# Designing a nanobody against an HTH luxR-type protein

The target is an HTH luxR-type domain-containing protein from an Acidobacteriota bacterium.

Target sequence: MQASRQLGHTSVGDGRGPKMGNTSRHIDLTPRERDVVRGVVAGWKNRQMAQEFGLTEQAVKNVLSNVYHKCHVRNRLELAMFAMRHHLVPD

Starting nanobody, numbered sequentially along the chain: EVQLVESGGGLVQAGGSLRLSCVASGIDLSGRLLAWYRQPPGNERDWVATIFEGTKIYADSVKGRFTVSRDNAKNTLYLQMNSLEPEDTATYYCWDFNSDIWGQGTLVTVSS

All structures and binding effects here are computed rather than measured, so read them as predictions.

## 1. What does Glu53Ser + Ile57Pro do?

Glu53Ser + Ile57Pro underperforms the starting design by a wide margin in silico. In the binder's CDR2 loop, Glu53 forms a salt bridge with target Arg85, while Ile57 rests against target Val41, Met84 and Asp91. The variant cannot be placed reliably on the target. Serine removes a charge and proline restricts the backbone, so either could be responsible. The starting design remains the current lead.

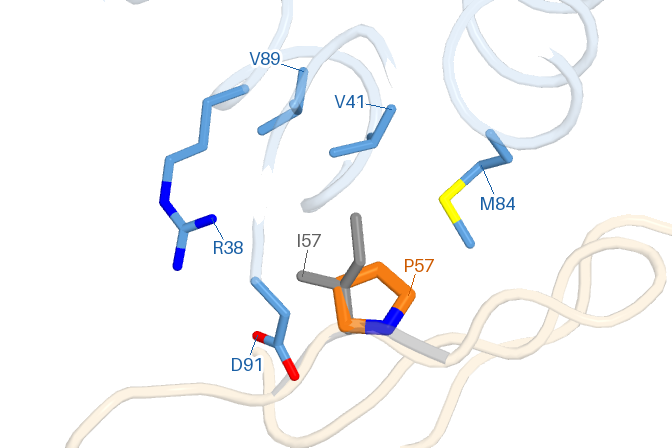
Ile57Pro overlaid on the earlier pose near target Val41, Met84 and Asp91, with the old side chain gray, the new one orange and target residues blue. Dashes in these pictures mark polar contacts in a single prediction; the text counts only contacts that most of the models share.

## 2. How does Phe52Asp + Lys56Arg fare?

With Phe52Asp + Lys56Arg, the modelled interface deteriorates sharply, and both CDR2 replacements are dropped. Binder Phe52 lies against Met81, Met84 and Arg85 on a target helix, whereas Lys56 only grazes target Met84 and Asp91. No dependable binding arrangement emerges afterwards. Burying a charged aspartate among methionines is plausibly costly, though the arginine may contribute too.

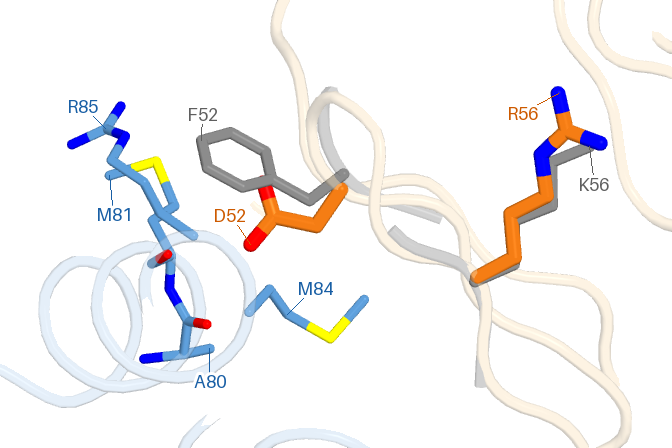
Phe52Asp + Lys56Arg overlaid on the earlier pose, with target Met81, Met84 and Arg85.

## 3. What comes of Phe52Leu + Thr55Ser?

Phe52Leu + Thr55Ser is expected to enhance affinity, and the variant becomes the current lead. Leucine keeps the phenylalanine's contacts with target Met81, Met84 and Arg85. Further along CDR2, serine retains threonine's contact with target Met84 and the hydrogen bond to its backbone, but gives up target His87. The smaller pair may settle more easily against the helix while offering similar chemistry, although neither replacement can be credited alone.

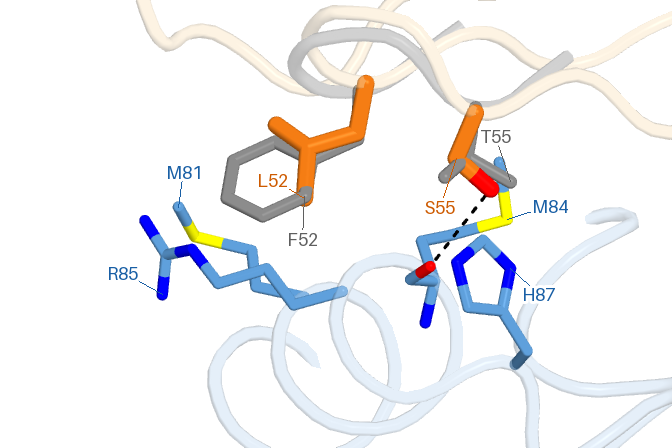
Phe52Leu + Thr55Ser beside target Met81, Met84, Arg85 and His87.

## 4. What happens with Phe97Leu?

Phe97Leu is expected to reduce affinity, so phenylalanine stays. In the current lead, this CDR3 ring leans on target Val41 and Gly43, having faced target Leu77 and Ala80 in the starting model. Leucine makes only glancing contact with target Gly43 and Leu77. A flat ring may be better at covering the backbone that a glycine leaves exposed.

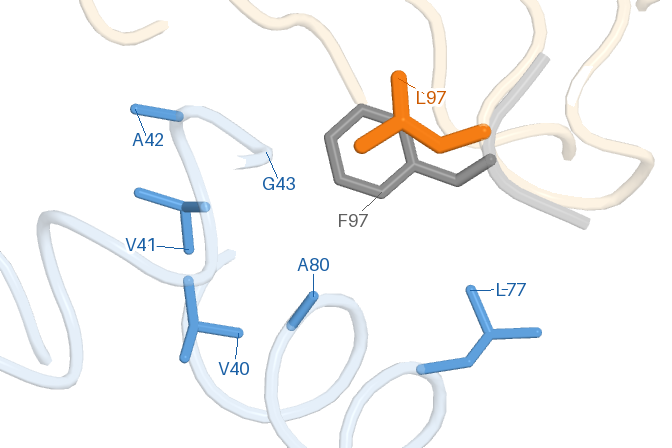
Phe97Leu with target Val41, Gly43, Leu77 and Ala80.

## 5. What is the effect of Tyr58His?

The modelled interface improves with Tyr58His, which is carried forward. In the current lead, this CDR2 tyrosine merely brushes target Arg38 and Asp91. Histidine forms backbone hydrogen bonds to both and adds a side-chain hydrogen bond to Asp91. Its compact polar ring can donate to a carboxylate, which probably suits this charged part of the target.

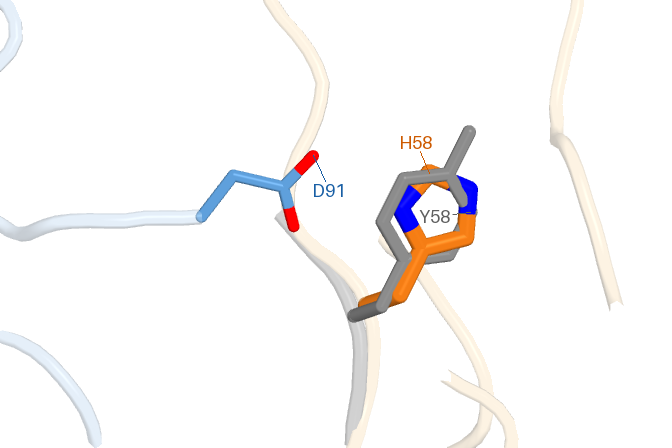
Tyr58His beside target Asp91, with the old binder overlaid on the new pose.

## 6. Where does Ser55Met + Ile57Gly take the design?

Ser55Met + Ile57Gly heavily underperforms in silico and is discarded. Binder Ser55 hydrogen-bonds to the backbone of target Met84, and Ile57 now reaches target Arg38, Val41, Met84, Val89 and Asp91. The variant's position is too uncertain to assign contacts. Methionine has no hydroxyl for that bond, and glycine removes a hydrophobic side chain while loosening the backbone, so both could hurt.

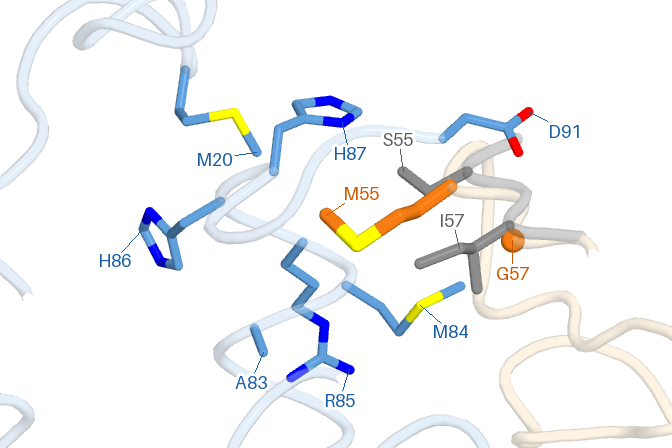
Ser55Met + Ile57Gly overlaid on the earlier pose, near target Met84, Arg85, His87 and Asp91.

## 7. What does Lys56Asp do?

Lys56Asp is expected to reduce affinity greatly, and the current lead keeps its lysine. This CDR2 residue only skims target Met84 and Asp91, yet replacing it leaves no trustworthy model of the complex. Such light contacts do not explain the result. The new negative charge might repel target Asp91 or disturb the binder's own loop.

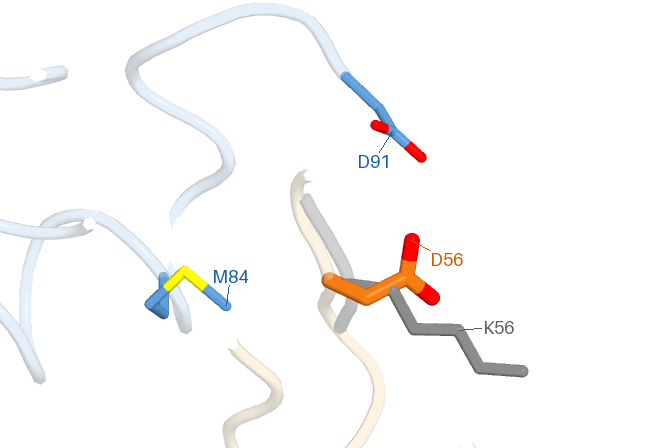
Lys56Asp overlaid on the earlier pose, with target Met84 and Asp91.

## 8. How does Ile57Val + Asn98Met compare?

Ile57Val + Asn98Met outperforms the current lead in silico and takes its place. In CDR2, valine holds on to target Val41 and Met84 while releasing Arg38, Val89 and Asp91, and binder Thr50 gains packing against target Val41. In CDR3, methionine meets target Leu77, as asparagine did.

The shorter valine may let its neighbors sit closer, and methionine is a more natural partner for a hydrophobic leucine. This step cannot separate the two effects.

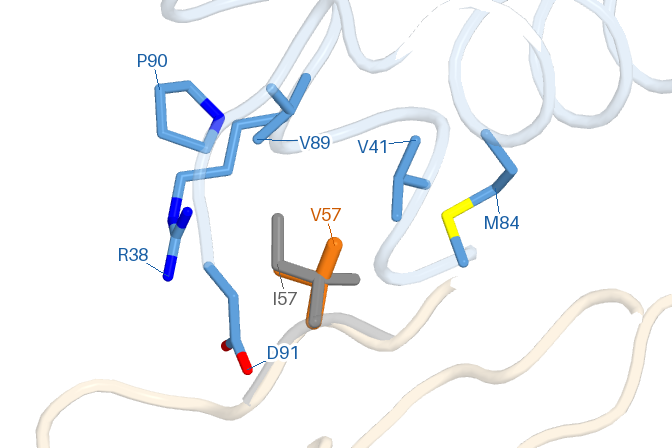
Ile57Val among target Arg38, Val41, Met84, Val89 and Asp91.

## 9. What follows from Val57Ile + His58Tyr?

Val57Ile + His58Tyr restores two starting CDR2 residues, and the modelled interface deteriorates. Isoleucine regains target Arg38, Val89 and Asp91, but binder Thr50 loses its packing against target Val41. Tyrosine keeps the backbone hydrogen bonds to target Arg38 and Asp91 while losing the side-chain bond to Asp91. That hints that histidine's advantage lies in its side-chain bond, although isoleucine may share the blame here. Val57 and His58 stay in the binder.

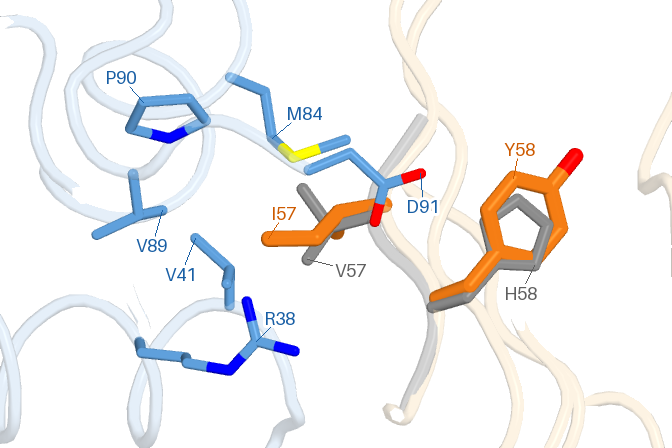
Val57Ile + His58Tyr with target Arg38, Val41, Met84 and Asp91.

## 10. What happens with Ile51Phe + Leu52Asn?

A large drop in affinity is predicted for Ile51Phe + Leu52Asn, so neither is kept. In CDR2, Ile51 hardly meets target Met84, while Leu52 sits against target Met81, Met84 and Arg85. The variant has no reliable placement. Polar asparagine probably matches the methionines poorly, and a bulky ring at position 51 could distort the loop.

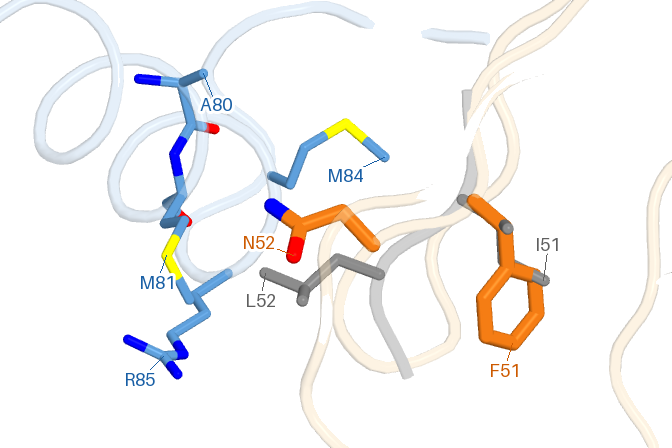
Ile51Phe + Leu52Asn overlaid on the earlier pose, beside target Met81, Met84 and Arg85.

## 11. How does Leu52Val + Ser55Lys fare?

Leu52Val + Ser55Lys falls far behind the current lead in silico and is set aside. Its contacts are unknown because the modelled complex is too uncertain. Valine is hydrophobic but may be too short to cover target Met81, Met84 and Arg85 as leucine does. Lysine puts a long, charged chain where serine's small hydroxyl bonds to the backbone of target Met84.

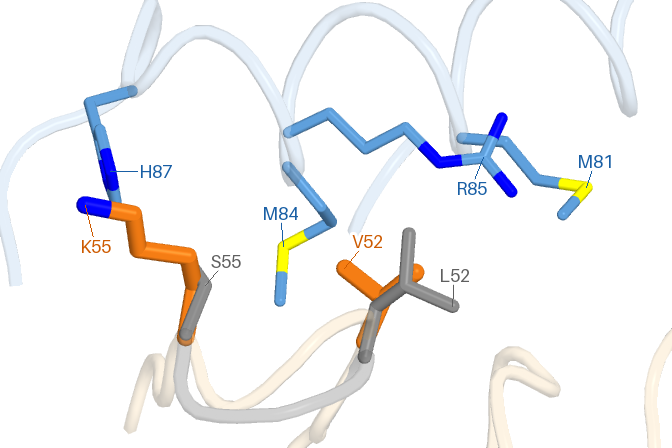
Leu52Val + Ser55Lys overlaid on the earlier pose, with target Met81, Met84, Arg85 and His87.

## 12. What does Phe97Leu do in this background?

This time Phe97Leu leaves predicted affinity essentially unchanged, and it is not adopted. As in step 4, the ring's packing against target Val41 and Gly43 gives way to faint contact with Gly43 and Leu77. Binder Met98 now picks up target Met81, while binder Leu33 loses target Ala80. The methionine, absent in step 4, may compensate for the ring, which would make the cost of this replacement depend on its neighbors.

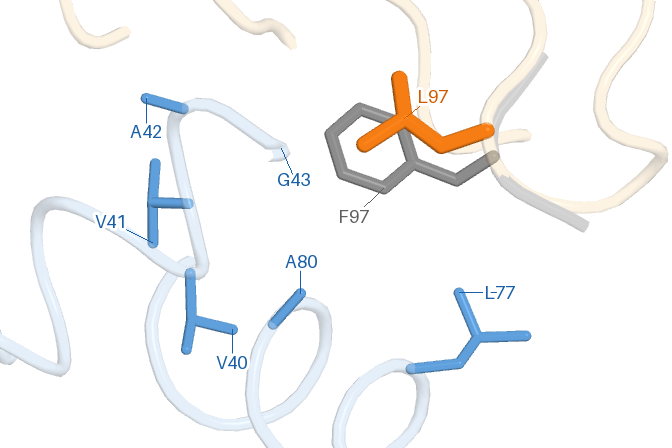
Phe97Leu near target Val41, Gly43, Leu77 and Ala80.

## 13. What comes of Leu52Trp + Ser55Met?

With Leu52Trp + Ser55Met, the modelled interface deteriorates severely, and the current lead stands. Tryptophan still contacts target Met81, Met84 and Arg85. Methionine lies against target Met84 and Arg85 but lacks serine's bond to the backbone. Elsewhere, binder Leu33 shifts from target Ala80 and Met81 to Leu77, and binder Val57 loses target Met84. The added bulk seems to push neighboring residues off their partners.

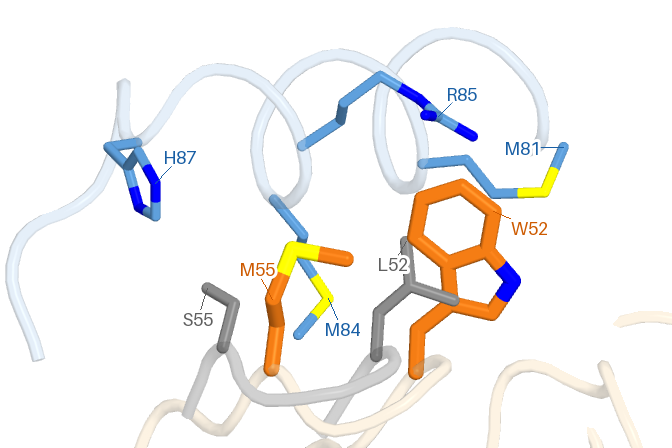
Leu52Trp + Ser55Met beside target Met81, Met84, Arg85 and His87.

## 14. What is the effect of Glu53Trp?

Glu53Trp is expected to reduce affinity substantially and is rejected. The salt bridge from this CDR2 glutamate to target Arg85 disappears, and tryptophan only brushes the arginine. As a lone replacement, this argues more directly than step 1 that the charge pair matters, although tryptophan's size may add to the penalty.

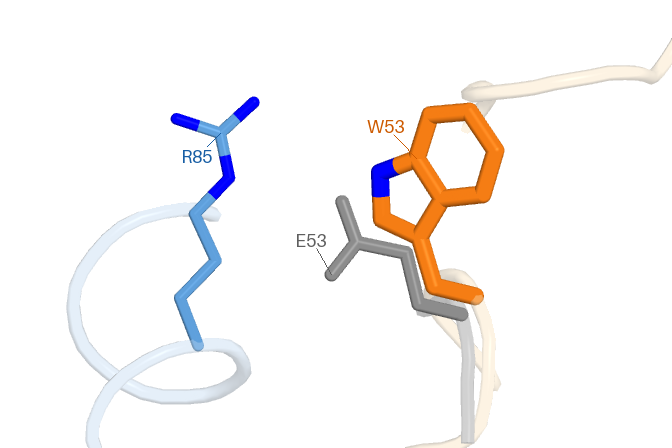
Glu53Trp with target Arg85.

## 15. How does Leu33Gly compare?

Leu33Gly underperforms drastically in silico, so leucine is retained. This CDR1 side chain covers Ala80 and Met81 on the target helix, and without it the binder cannot be positioned with confidence. Glycine probably leaves a gap over that hydrophobic surface and may also make the binder more flexible.

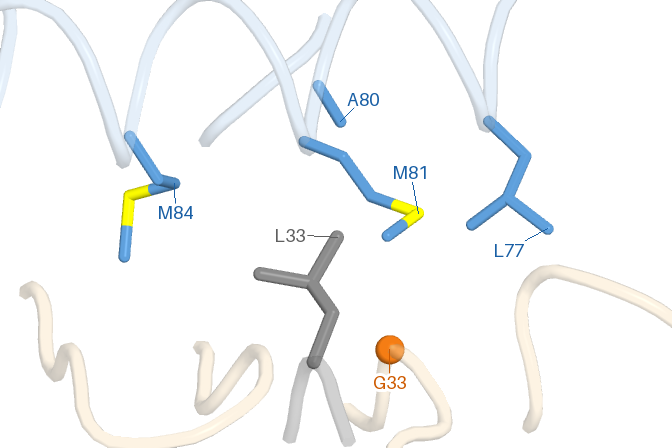
Leu33Gly near target Leu77, Ala80, Met81 and Met84.

## 16. What happens with Val57Lys?

Predicted affinity falls steeply with Val57Lys, and the current lead is unchanged. This CDR2 valine nestles against target Val41 and Met84, whereas the lysine variant yields no credible bound structure. Burying a charge between those nonpolar side chains is a likely cause.

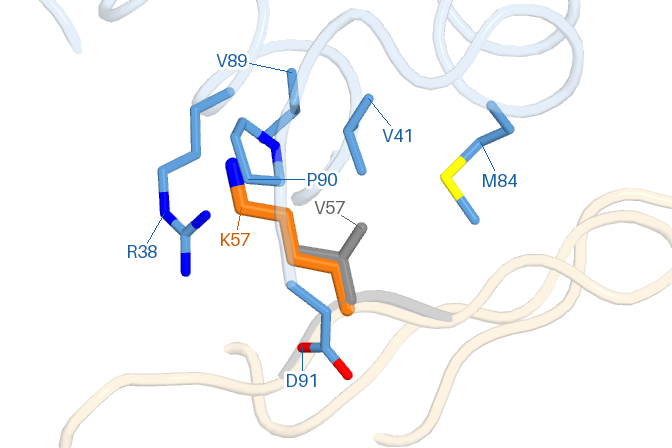
Val57Lys overlaid on the earlier pose, among target Arg38, Val41, Met84 and Asp91.

## What does this target want from a binder?

The best design overall comes from step 8 and carries Phe52Leu + Thr55Ser + Ile57Val + Tyr58His + Asn98Met. It far outperforms the starting nanobody in silico, and its interface is predicted with confidence.

Final sequence: EVQLVESGGGLVQAGGSLRLSCVASGIDLSGRLLAWYRQPPGNERDWVATILEGSKVHADSVKGRFTVSRDNAKNTLYLQMNSLEPEDTATYYCWDFMSDIWGQGTLVTVSS

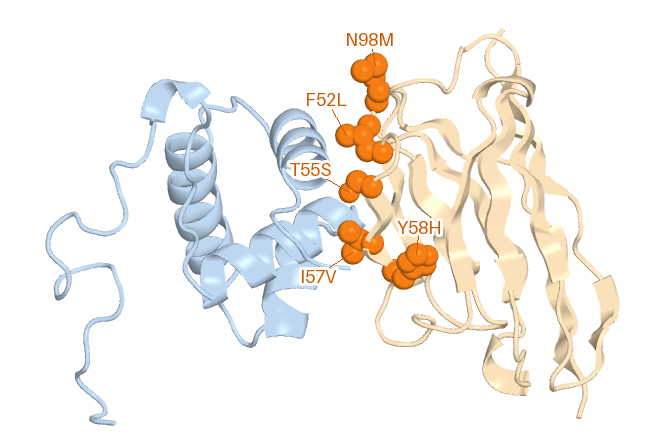
The whole final complex, with the target pale blue, the binder pale orange and side chains that differ from the start as orange spheres.

The predictions favor moderately sized hydrophobic side chains over the target's nonpolar patch. Binder Leu33 covers target Ala80 and Met81, binder Leu52 meets target Met81 and Met84, and binder Val57 spans target Val41 and Met84. From CDR3, Met98 reaches target Leu77, while Phe97 covers target Val41 and Gly43, though leucine does about as well at 97 in the final background.

Around that patch, the models prefer specific polar partners: Glu53 for target Arg85, a small hydroxyl-bearing residue at 55 for the backbone of target Met84, and His58 for target Asp91. Binder Tyr37, Trp47, Thr50 and Trp95 engage the target stretch from Val41 to Gly43, and binder Asp60 forms a salt bridge with target Arg38, but no step tests them.

Single replacements argue against glycine at binder position 33, tryptophan at 53, aspartate at 56 and lysine at 57. Paired replacements warn, less conclusively, against a ring at 51, polar, short or very bulky residues at 52, long side chains at 55, and proline or glycine at 57. Overall, the predictions favor a compact CDR2 that covers the hydrophobic patch while keeping its hydrogen bonds and salt bridge intact.